Target, cystatin-B from Clupeocephala: MASRTMCGGPTEAKEATDEVHEICQSVKVHAEKKAGKTYDVFTAKSFKTQVVAGTNYFIKVHVGGDEYLHLRVFKKLPCHGGELELSDMQHPKTQADLIELF

Starting design, an 85-residue minibinder: DEELRRAIEAYLERFAEELIRIANEYFREGGESMSLLAMMLLEFAEKNGVELISLTISYARNGNPVYKVTVRSKGVVVELEEEAQ

Structure prediction before any mutation:
Amino acid sequence: MASRTMCGGPTEAKEATDEVHEICQSVKVHAEKKAGKTYDVFTAKSFKTQVVAGTNYFIKVHVGGDEYLHLRVFKKLPCHGGELELSDMQHPKTQADLIELF
Amino acid sequence: DEELRRAIEAYLERFAEELIRIANEYFREGGESMSLLAMMLLEFAEKNGVELISLTISYARNGNPVYKVTVRSKGVVVELEEEAQ
Repeated sequence: MASRTMCGGPTEAKEATDEVHEICQSVKVHAEKKAGKTYDVFTAKSFKTQVVAGTNYFIKVHVGGDEYLHLRVFKKLPCHGGELELSDMQHPKTQADLIELF
Repeated sequence: DEELRRAIEAYLERFAEELIRIANEYFREGGESMSLLAMMLLEFAEKNGVELISLTISYARNGNPVYKVTVRSKGVVVELEEEAQ
């Protein structure tokens, strides 16, 4: 494998958009299953994206107090139905934890 | 053969740059759909015999998009990261 970087340094996540809020709500129940508890607060804050025959969304979600989750949600291509899948989750996280791809 | 591998790598680097241009132009023209962008990029790669493994979008502190692209062809893999305006 050959690798070339045109820019260096850390990158930032973007603030949650309306689409990201919708994605977040659509996977809430699956996230609660993986966490083993329910959340009264479940608010997307920020995200990064990755196109991989579909799109991975890496989303920072606030769940109350100083507790956050990082979700990986895969959105299928429209030609494959456009379904959403919560494929992985990291918890607990803090506000200061950076979104990294996982 | 090393010479062949380097030629494929050079081609794939140029191809990755073109994918970045397509993605950046899409956003510059007001595009907002990640689903449409994904279809455009994957279709472009497929038509040219290149496998788009991933394209990751994040941001520099100044707000400029940063693209990290991984592509493969003929067993050779190239990864390129570029900040665009």

The binder's first strand pairs with the target strand bearing Thr49 and Val51, while its third strand runs along the target's N-terminus. Its second helix lies against the target loops containing Ala53, Leu77 and Pro78. All structures and outcomes here are computed, and no binding has been measured.

## Valine 78 to phenylalanine

Binder Val78, on the third strand, only grazes target Ala2. With phenylalanine here, predicted binding improves over the starting design. The ring packs against target Ala2 and Ser3, probably covering surface that valine is too short to reach. The mutation is kept.

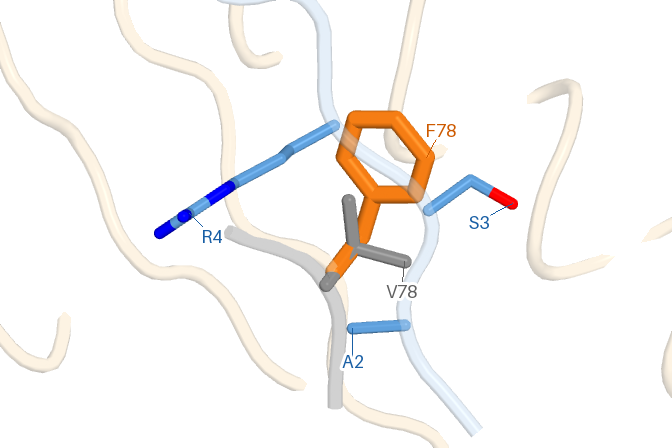
Valine 78 to phenylalanine beside target Ala2, Ser3 and Arg4, with the old side chain gray, the new one orange and the target blue. Here and below, any dashes link polar atoms that lie close in one sampled model; the text counts only contacts that most of the models share.

## Glutamate 81 to aspartate

Binder Glu81, further along that strand, now lightly touches target Thr5, Met6, Cys7 and Thr11. Shortening it to aspartate is expected to weaken binding relative to the best design so far. Asp81 packs on target Thr5 and forms a backbone hydrogen bond with target Arg4. Elsewhere contacts come and go, with binder Thr56 losing its packing on target Gln50, but no clear cause emerges. Glutamate stays.

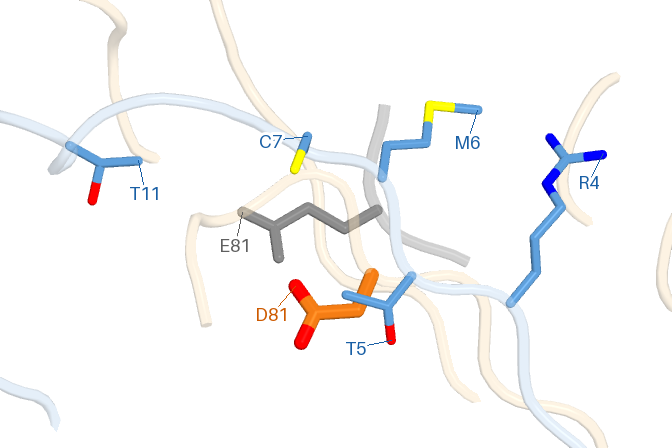
Glutamate 81 to aspartate, with target Arg4, Thr5, Met6, Cys7 and Thr11.

## Leucine 55 to tryptophan

Binder Leu55, on the first strand, makes a backbone hydrogen bond with target Val51. The tryptophan mutant shows a large loss of predicted affinity. The binder can no longer be placed with confidence, so its contacts are unknown. The bulky rings may crowd the paired strands. Leucine stays.

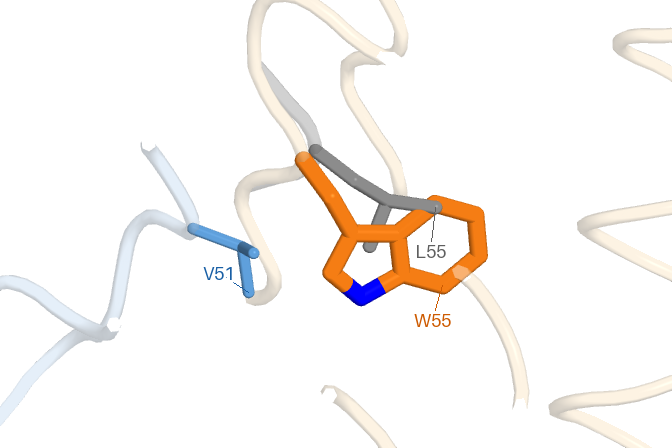
Leucine 55 to tryptophan beside target Val51.

## Serine 35 to aspartate

Binder Ser35, on the second helix, packs against target Pro78. With aspartate, modelled binding improves over the best design so far. Asp35 keeps that contact and adds packing and a salt bridge with target Lys75. Pairing opposite charges probably outweighs the packing lost elsewhere on target Cys7. Asp35 is carried forward alongside Phe78.

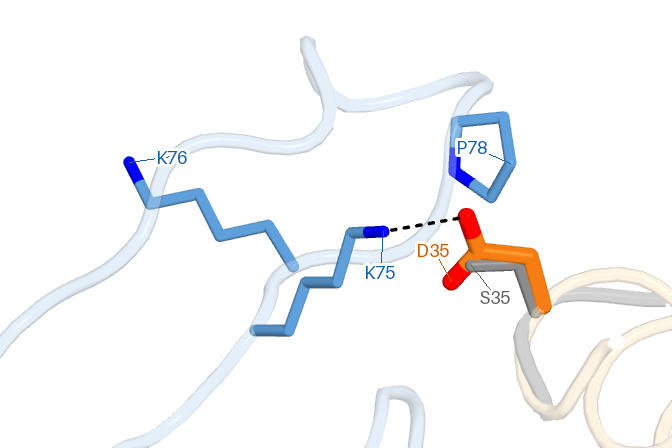
Serine 35 to aspartate, with target Lys75, Lys76 and Pro78.

## Positions 13, 59 and 81

This mutant changes glutamate 13 to aspartate, tyrosine 59 to phenylalanine and glutamate 81 to proline. Binder Glu13 forms a salt bridge with target Arg4, binder Tyr59 packs on target Glu12 and Lys14, and binder Glu81 makes backbone hydrogen bonds with target Arg4 and Met6.

The combination is expected to weaken binding greatly, and it yields no reliable arrangement of the complex. Proline is a plausible cause because it lacks the amide hydrogen used in strand pairing, but the mutations are not separated. None is kept.

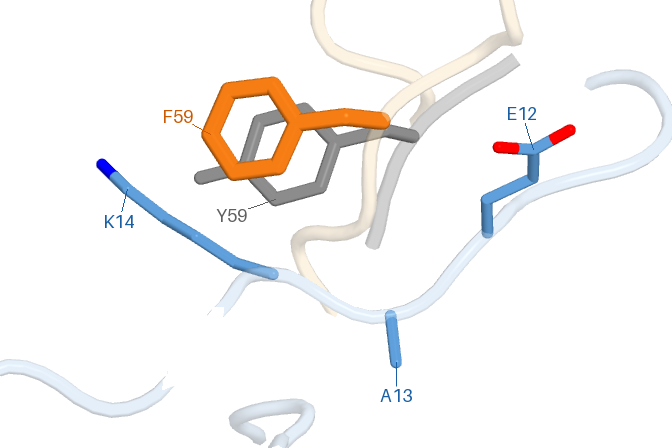
Tyrosine 59 to phenylalanine, with target Glu12, Ala13 and Lys14.

## Positions 36, 70 and 81

This mutant changes leucine 36 to glutamate, threonine 70 to arginine and glutamate 81 to aspartate. Binder Leu36 (second helix) and Thr70 (second strand) have no consistent target contacts. Binder Glu81 has its backbone bonds and packs on target Thr5 and Cys7.

The mutant gains predicted affinity over the best design so far. Glu36 still makes no lasting contact, Arg70 grazes target Met1, and Asp81 keeps the backbone bonds and target Thr5. Binder Met39 gains packing on target Leu77 and Cys79, as does binder Glu17 on target Arg4. The binder may sit more snugly, though no single mutation can be credited. All three are kept.

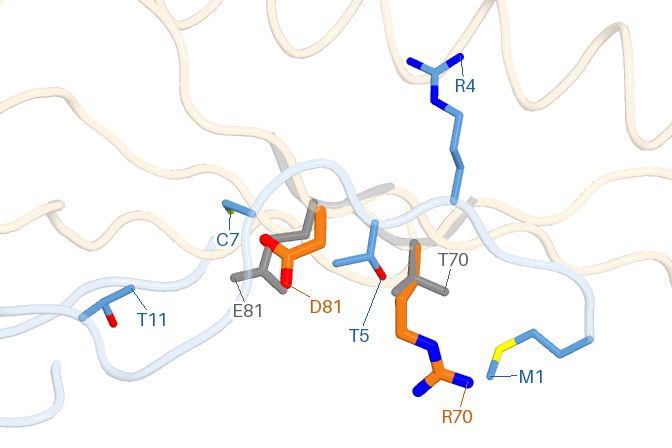
Glutamate 81 to aspartate and threonine 70 to arginine, with target Met1, Arg4, Thr5, Cys7 and Thr11.

## Methionine 34 to valine

Binder Met34, on the second helix, packs on target Thr49, Thr55 and Tyr57. With valine, predicted binding deteriorates. Only the contact with target Thr55 survives, although binder Arg61 gains a salt bridge with target Glu12. Spanning this patch seems to need methionine's long, flexible chain, which stays.

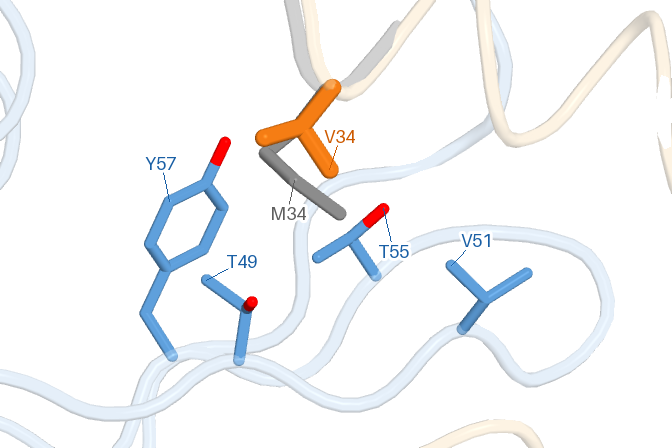
Methionine 34 to valine, with target Thr49, Val51, Thr55 and Tyr57.

## Positions 17, 57 and 66

This mutant changes glutamate 17 to aspartate, isoleucine 57 to leucine and valine 66 to serine. Binder Glu17 packs on target Arg4 and forms a salt bridge with it, binder Ile57 bonds to the backbone of target Thr49, and binder Val66 packs on target Thr11.

These mutations are expected to weaken binding substantially. The salt bridge and backbone bond persist, but Asp17 loses its packing and Ser66 only brushes target Thr11. Binder Glu82 also loses its contacts with target Arg4 and Met6. Several losses may add up, so blame cannot be assigned. All three are discarded.

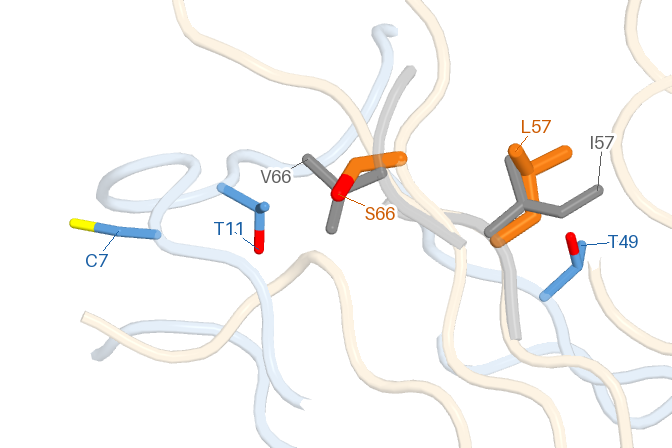
Isoleucine 57 to leucine and valine 66 to serine, with target Cys7, Thr11 and Thr49.

## Leucine 55 to glutamine

Binder Leu55 still pairs with the backbone of target Val51. The glutamine mutant loses predicted affinity. The backbone bond survives, while binder Glu17 stops packing on target Arg4. These contacts explain little, though a polar amide may suit this position poorly. Leucine stays.

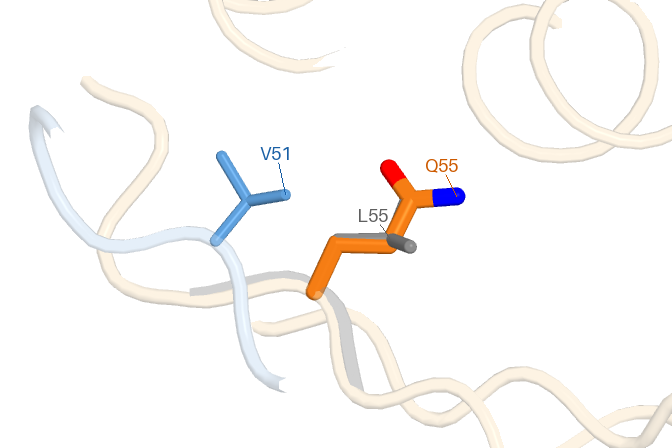
Leucine 55 to glutamine beside target Val51.

## Valine 66 to histidine

Binder Val66, on the second strand, packs on target Thr11. With histidine, computed binding falls below that of the best design so far. His66 touches the same residue, so the contacts offer no explanation. Valine's branched shape, which favors strands, may matter, and it is retained.

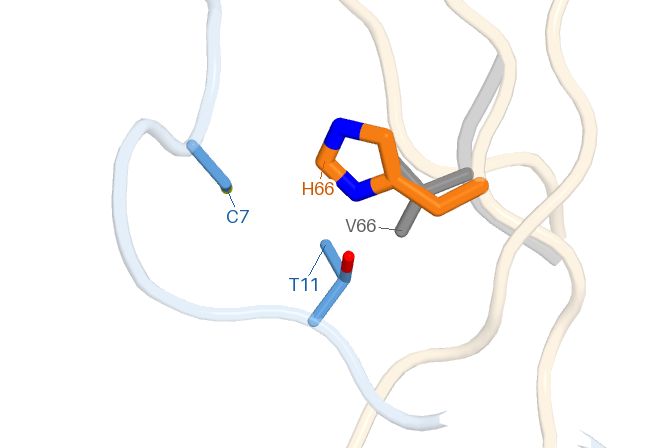
Valine 66 to histidine, with target Cys7 and Thr11.

## Leucine 55 to phenylalanine

Phenylalanine now replaces binder Leu55, the backbone partner of target Val51. This mutation is expected to weaken binding. The backbone bond again persists. Since an amide and both aromatics fare worse, leucine probably supplies a compact, nonpolar fit that the contacts do not reveal. It stays.

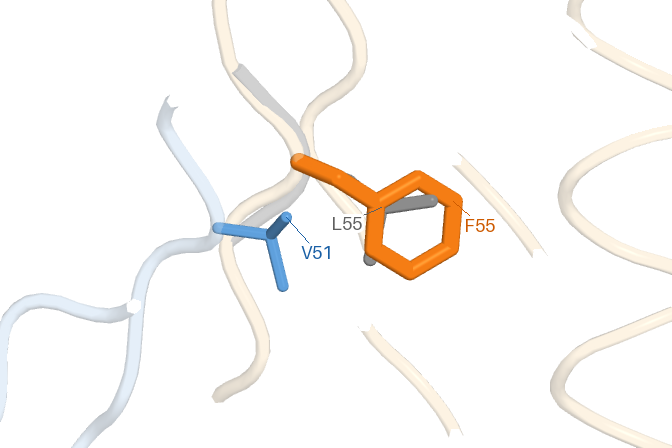
Leucine 55 to phenylalanine beside target Val51.

## Aspartate 81 to glutamate

Binder Asp81 pairs with the backbone of target Arg4 and Met6 and packs on target Thr5. Restoring glutamate leaves predicted affinity about level. Glu81 makes the same contacts, although the added packing by binder Glu17 and Met39 disappears. The earlier combined gain therefore probably owes more to Glu36, Arg70 or both. Aspartate remains.

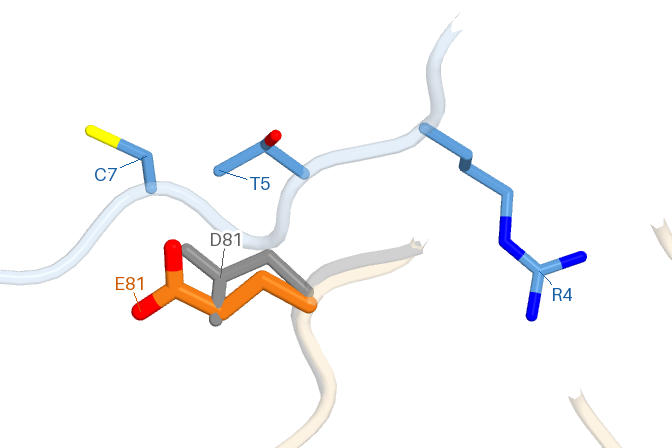
Aspartate 81 to glutamate, with target Arg4, Thr5 and Cys7.

## Glutamate 32 to aspartate

Binder Glu32, in a loop, only grazes target Glu19. With aspartate, predicted binding holds roughly steady. The contact remains faint and the charge is unchanged, so length seems unimportant at this edge of the site. Glutamate stays.

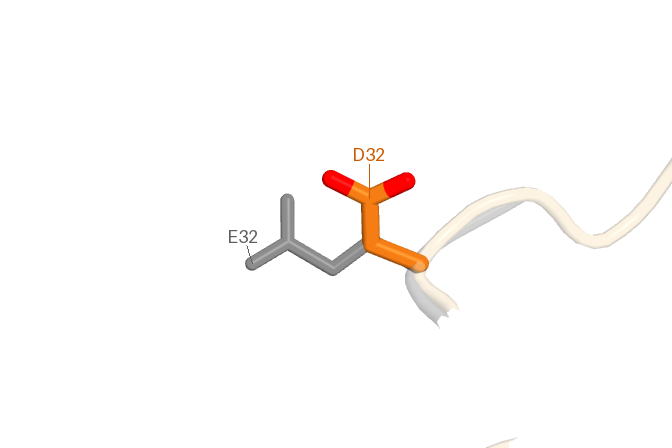
Glutamate 32 to aspartate, with no target residue close enough to draw.

## Glutamate 79 to phenylalanine

Binder Glu79, on the third strand, makes backbone hydrogen bonds with target Ala2 and Arg4. Phenylalanine is expected to weaken binding. It keeps those bonds and adds packing on target Ser3, but target Arg4 loses its salt bridge with binder Glu82 and its packing with binder Glu17. Loosening that hold may outweigh the new contacts, including those gained around target Glu12. Glutamate stays.

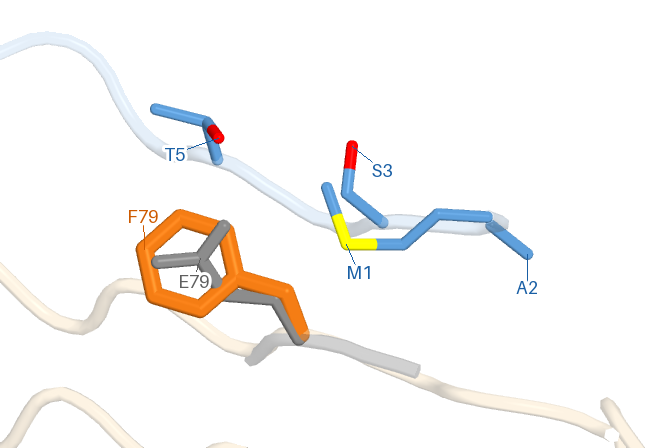
Glutamate 79 to phenylalanine, with target Met1, Ala2, Ser3 and Thr5.

## Threonine 56 to isoleucine

Binder Thr56, on the first strand, hydrogen bonds to target Gln50 and packs on both it and target Leu101. The isoleucine mutant suffers a large loss of predicted affinity, with no trustworthy placement of the binder. Isoleucine is similarly branched but larger and lacks a hydroxyl, so losing the hydrogen bond is a likely cause. Threonine stays.

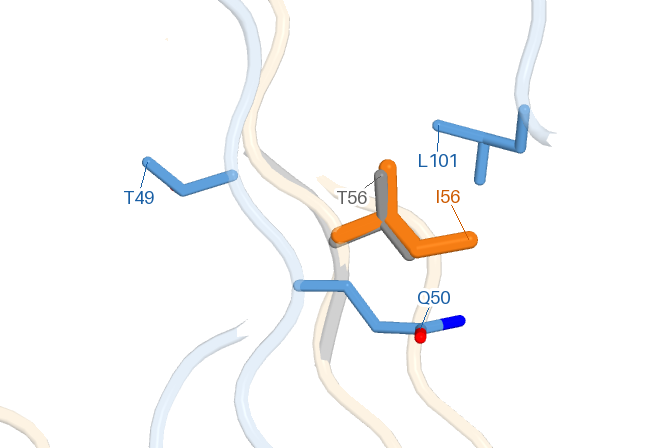
Threonine 56 to isoleucine, with target Thr49, Gln50 and Leu101.

## Positions 35, 41 and 81

This mutant changes aspartate 35 to tyrosine, leucine 41 to isoleucine and aspartate 81 to asparagine. Binder Asp35 forms its salt bridge with target Lys75 while lying near the like charge of target Glu19. Binder Leu41 grazes target Val51, and binder Asp81 pairs with the target's N-terminal strand.

Predicted binding deteriorates sharply. Tyr35 gains hydrogen bonds with target Glu19, Tyr57 and Lys76 but forfeits the salt bridge. Ile41 loses its faint contact, Asn81 keeps the pairing, and binder Met39 leaves target Leu77 and Cys79. The lost charge pair and a shifted helix may both contribute, though no mutation is isolated. None is kept.

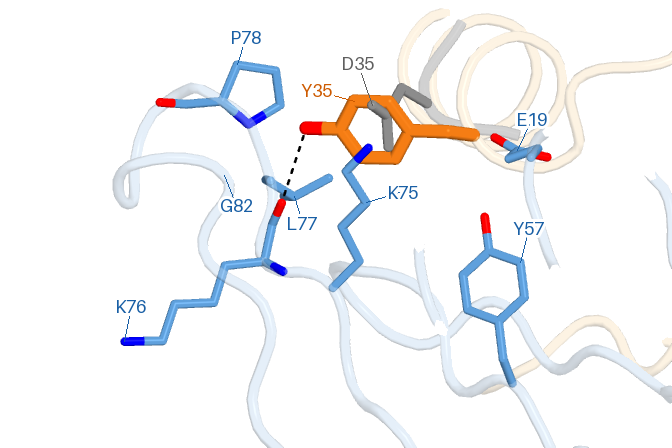
Aspartate 35 to tyrosine, with target Glu19, Tyr57, Lys75, Lys76 and Pro78.

## What the target wants

The best design overall carries Asp35, Glu36, Arg70, Phe78 and Asp81. Its interface is modelled confidently, and it is predicted to bind far better than the starting design.

Final sequence: DEELRRAIEAYLERFAEELIRIANEYFREGGESMDELAMMLLEFAEKNGVELISLTISYARNGNPVYKVRVRSKGVVFELDEEAQ

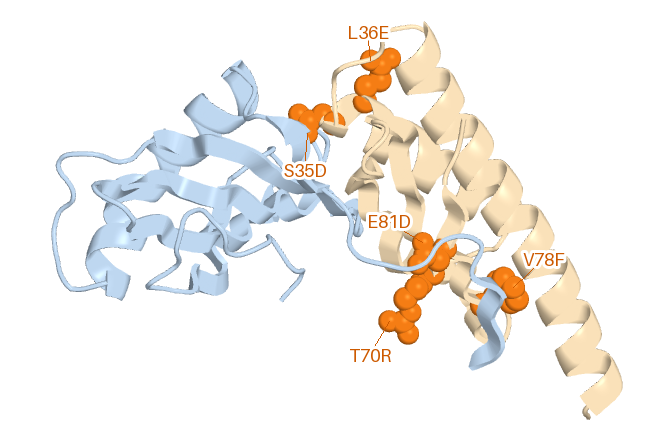
The final complex, with the target pale blue, the binder pale orange and the mutated side chains as orange spheres.

The predictions favor backbone pairing along two binder strands. On the first, they favor leucine at 55 and threonine at 56, which hydrogen bonds to target Gln50. On the third, they favor an aromatic ring at 78, glutamate at 79 and either acid at 81 in the final design. Binder Glu13, Glu17 and Glu82 surround target Arg4 with complementary charge.

On the second helix, they favor a long nonpolar chain at 34 and aspartate at 35, facing target Lys75. Binder Ala38, Met39 and Leu42 supply nonpolar packing around target Val51 and the neighboring loops.

They disfavor aromatics or glutamine at binder position 55, isoleucine at 56, valine at 34, histidine at 66 and phenylalanine at 79. Proline in a pairing strand and removing the charge at 35 also look risky, although each is tested only in combination.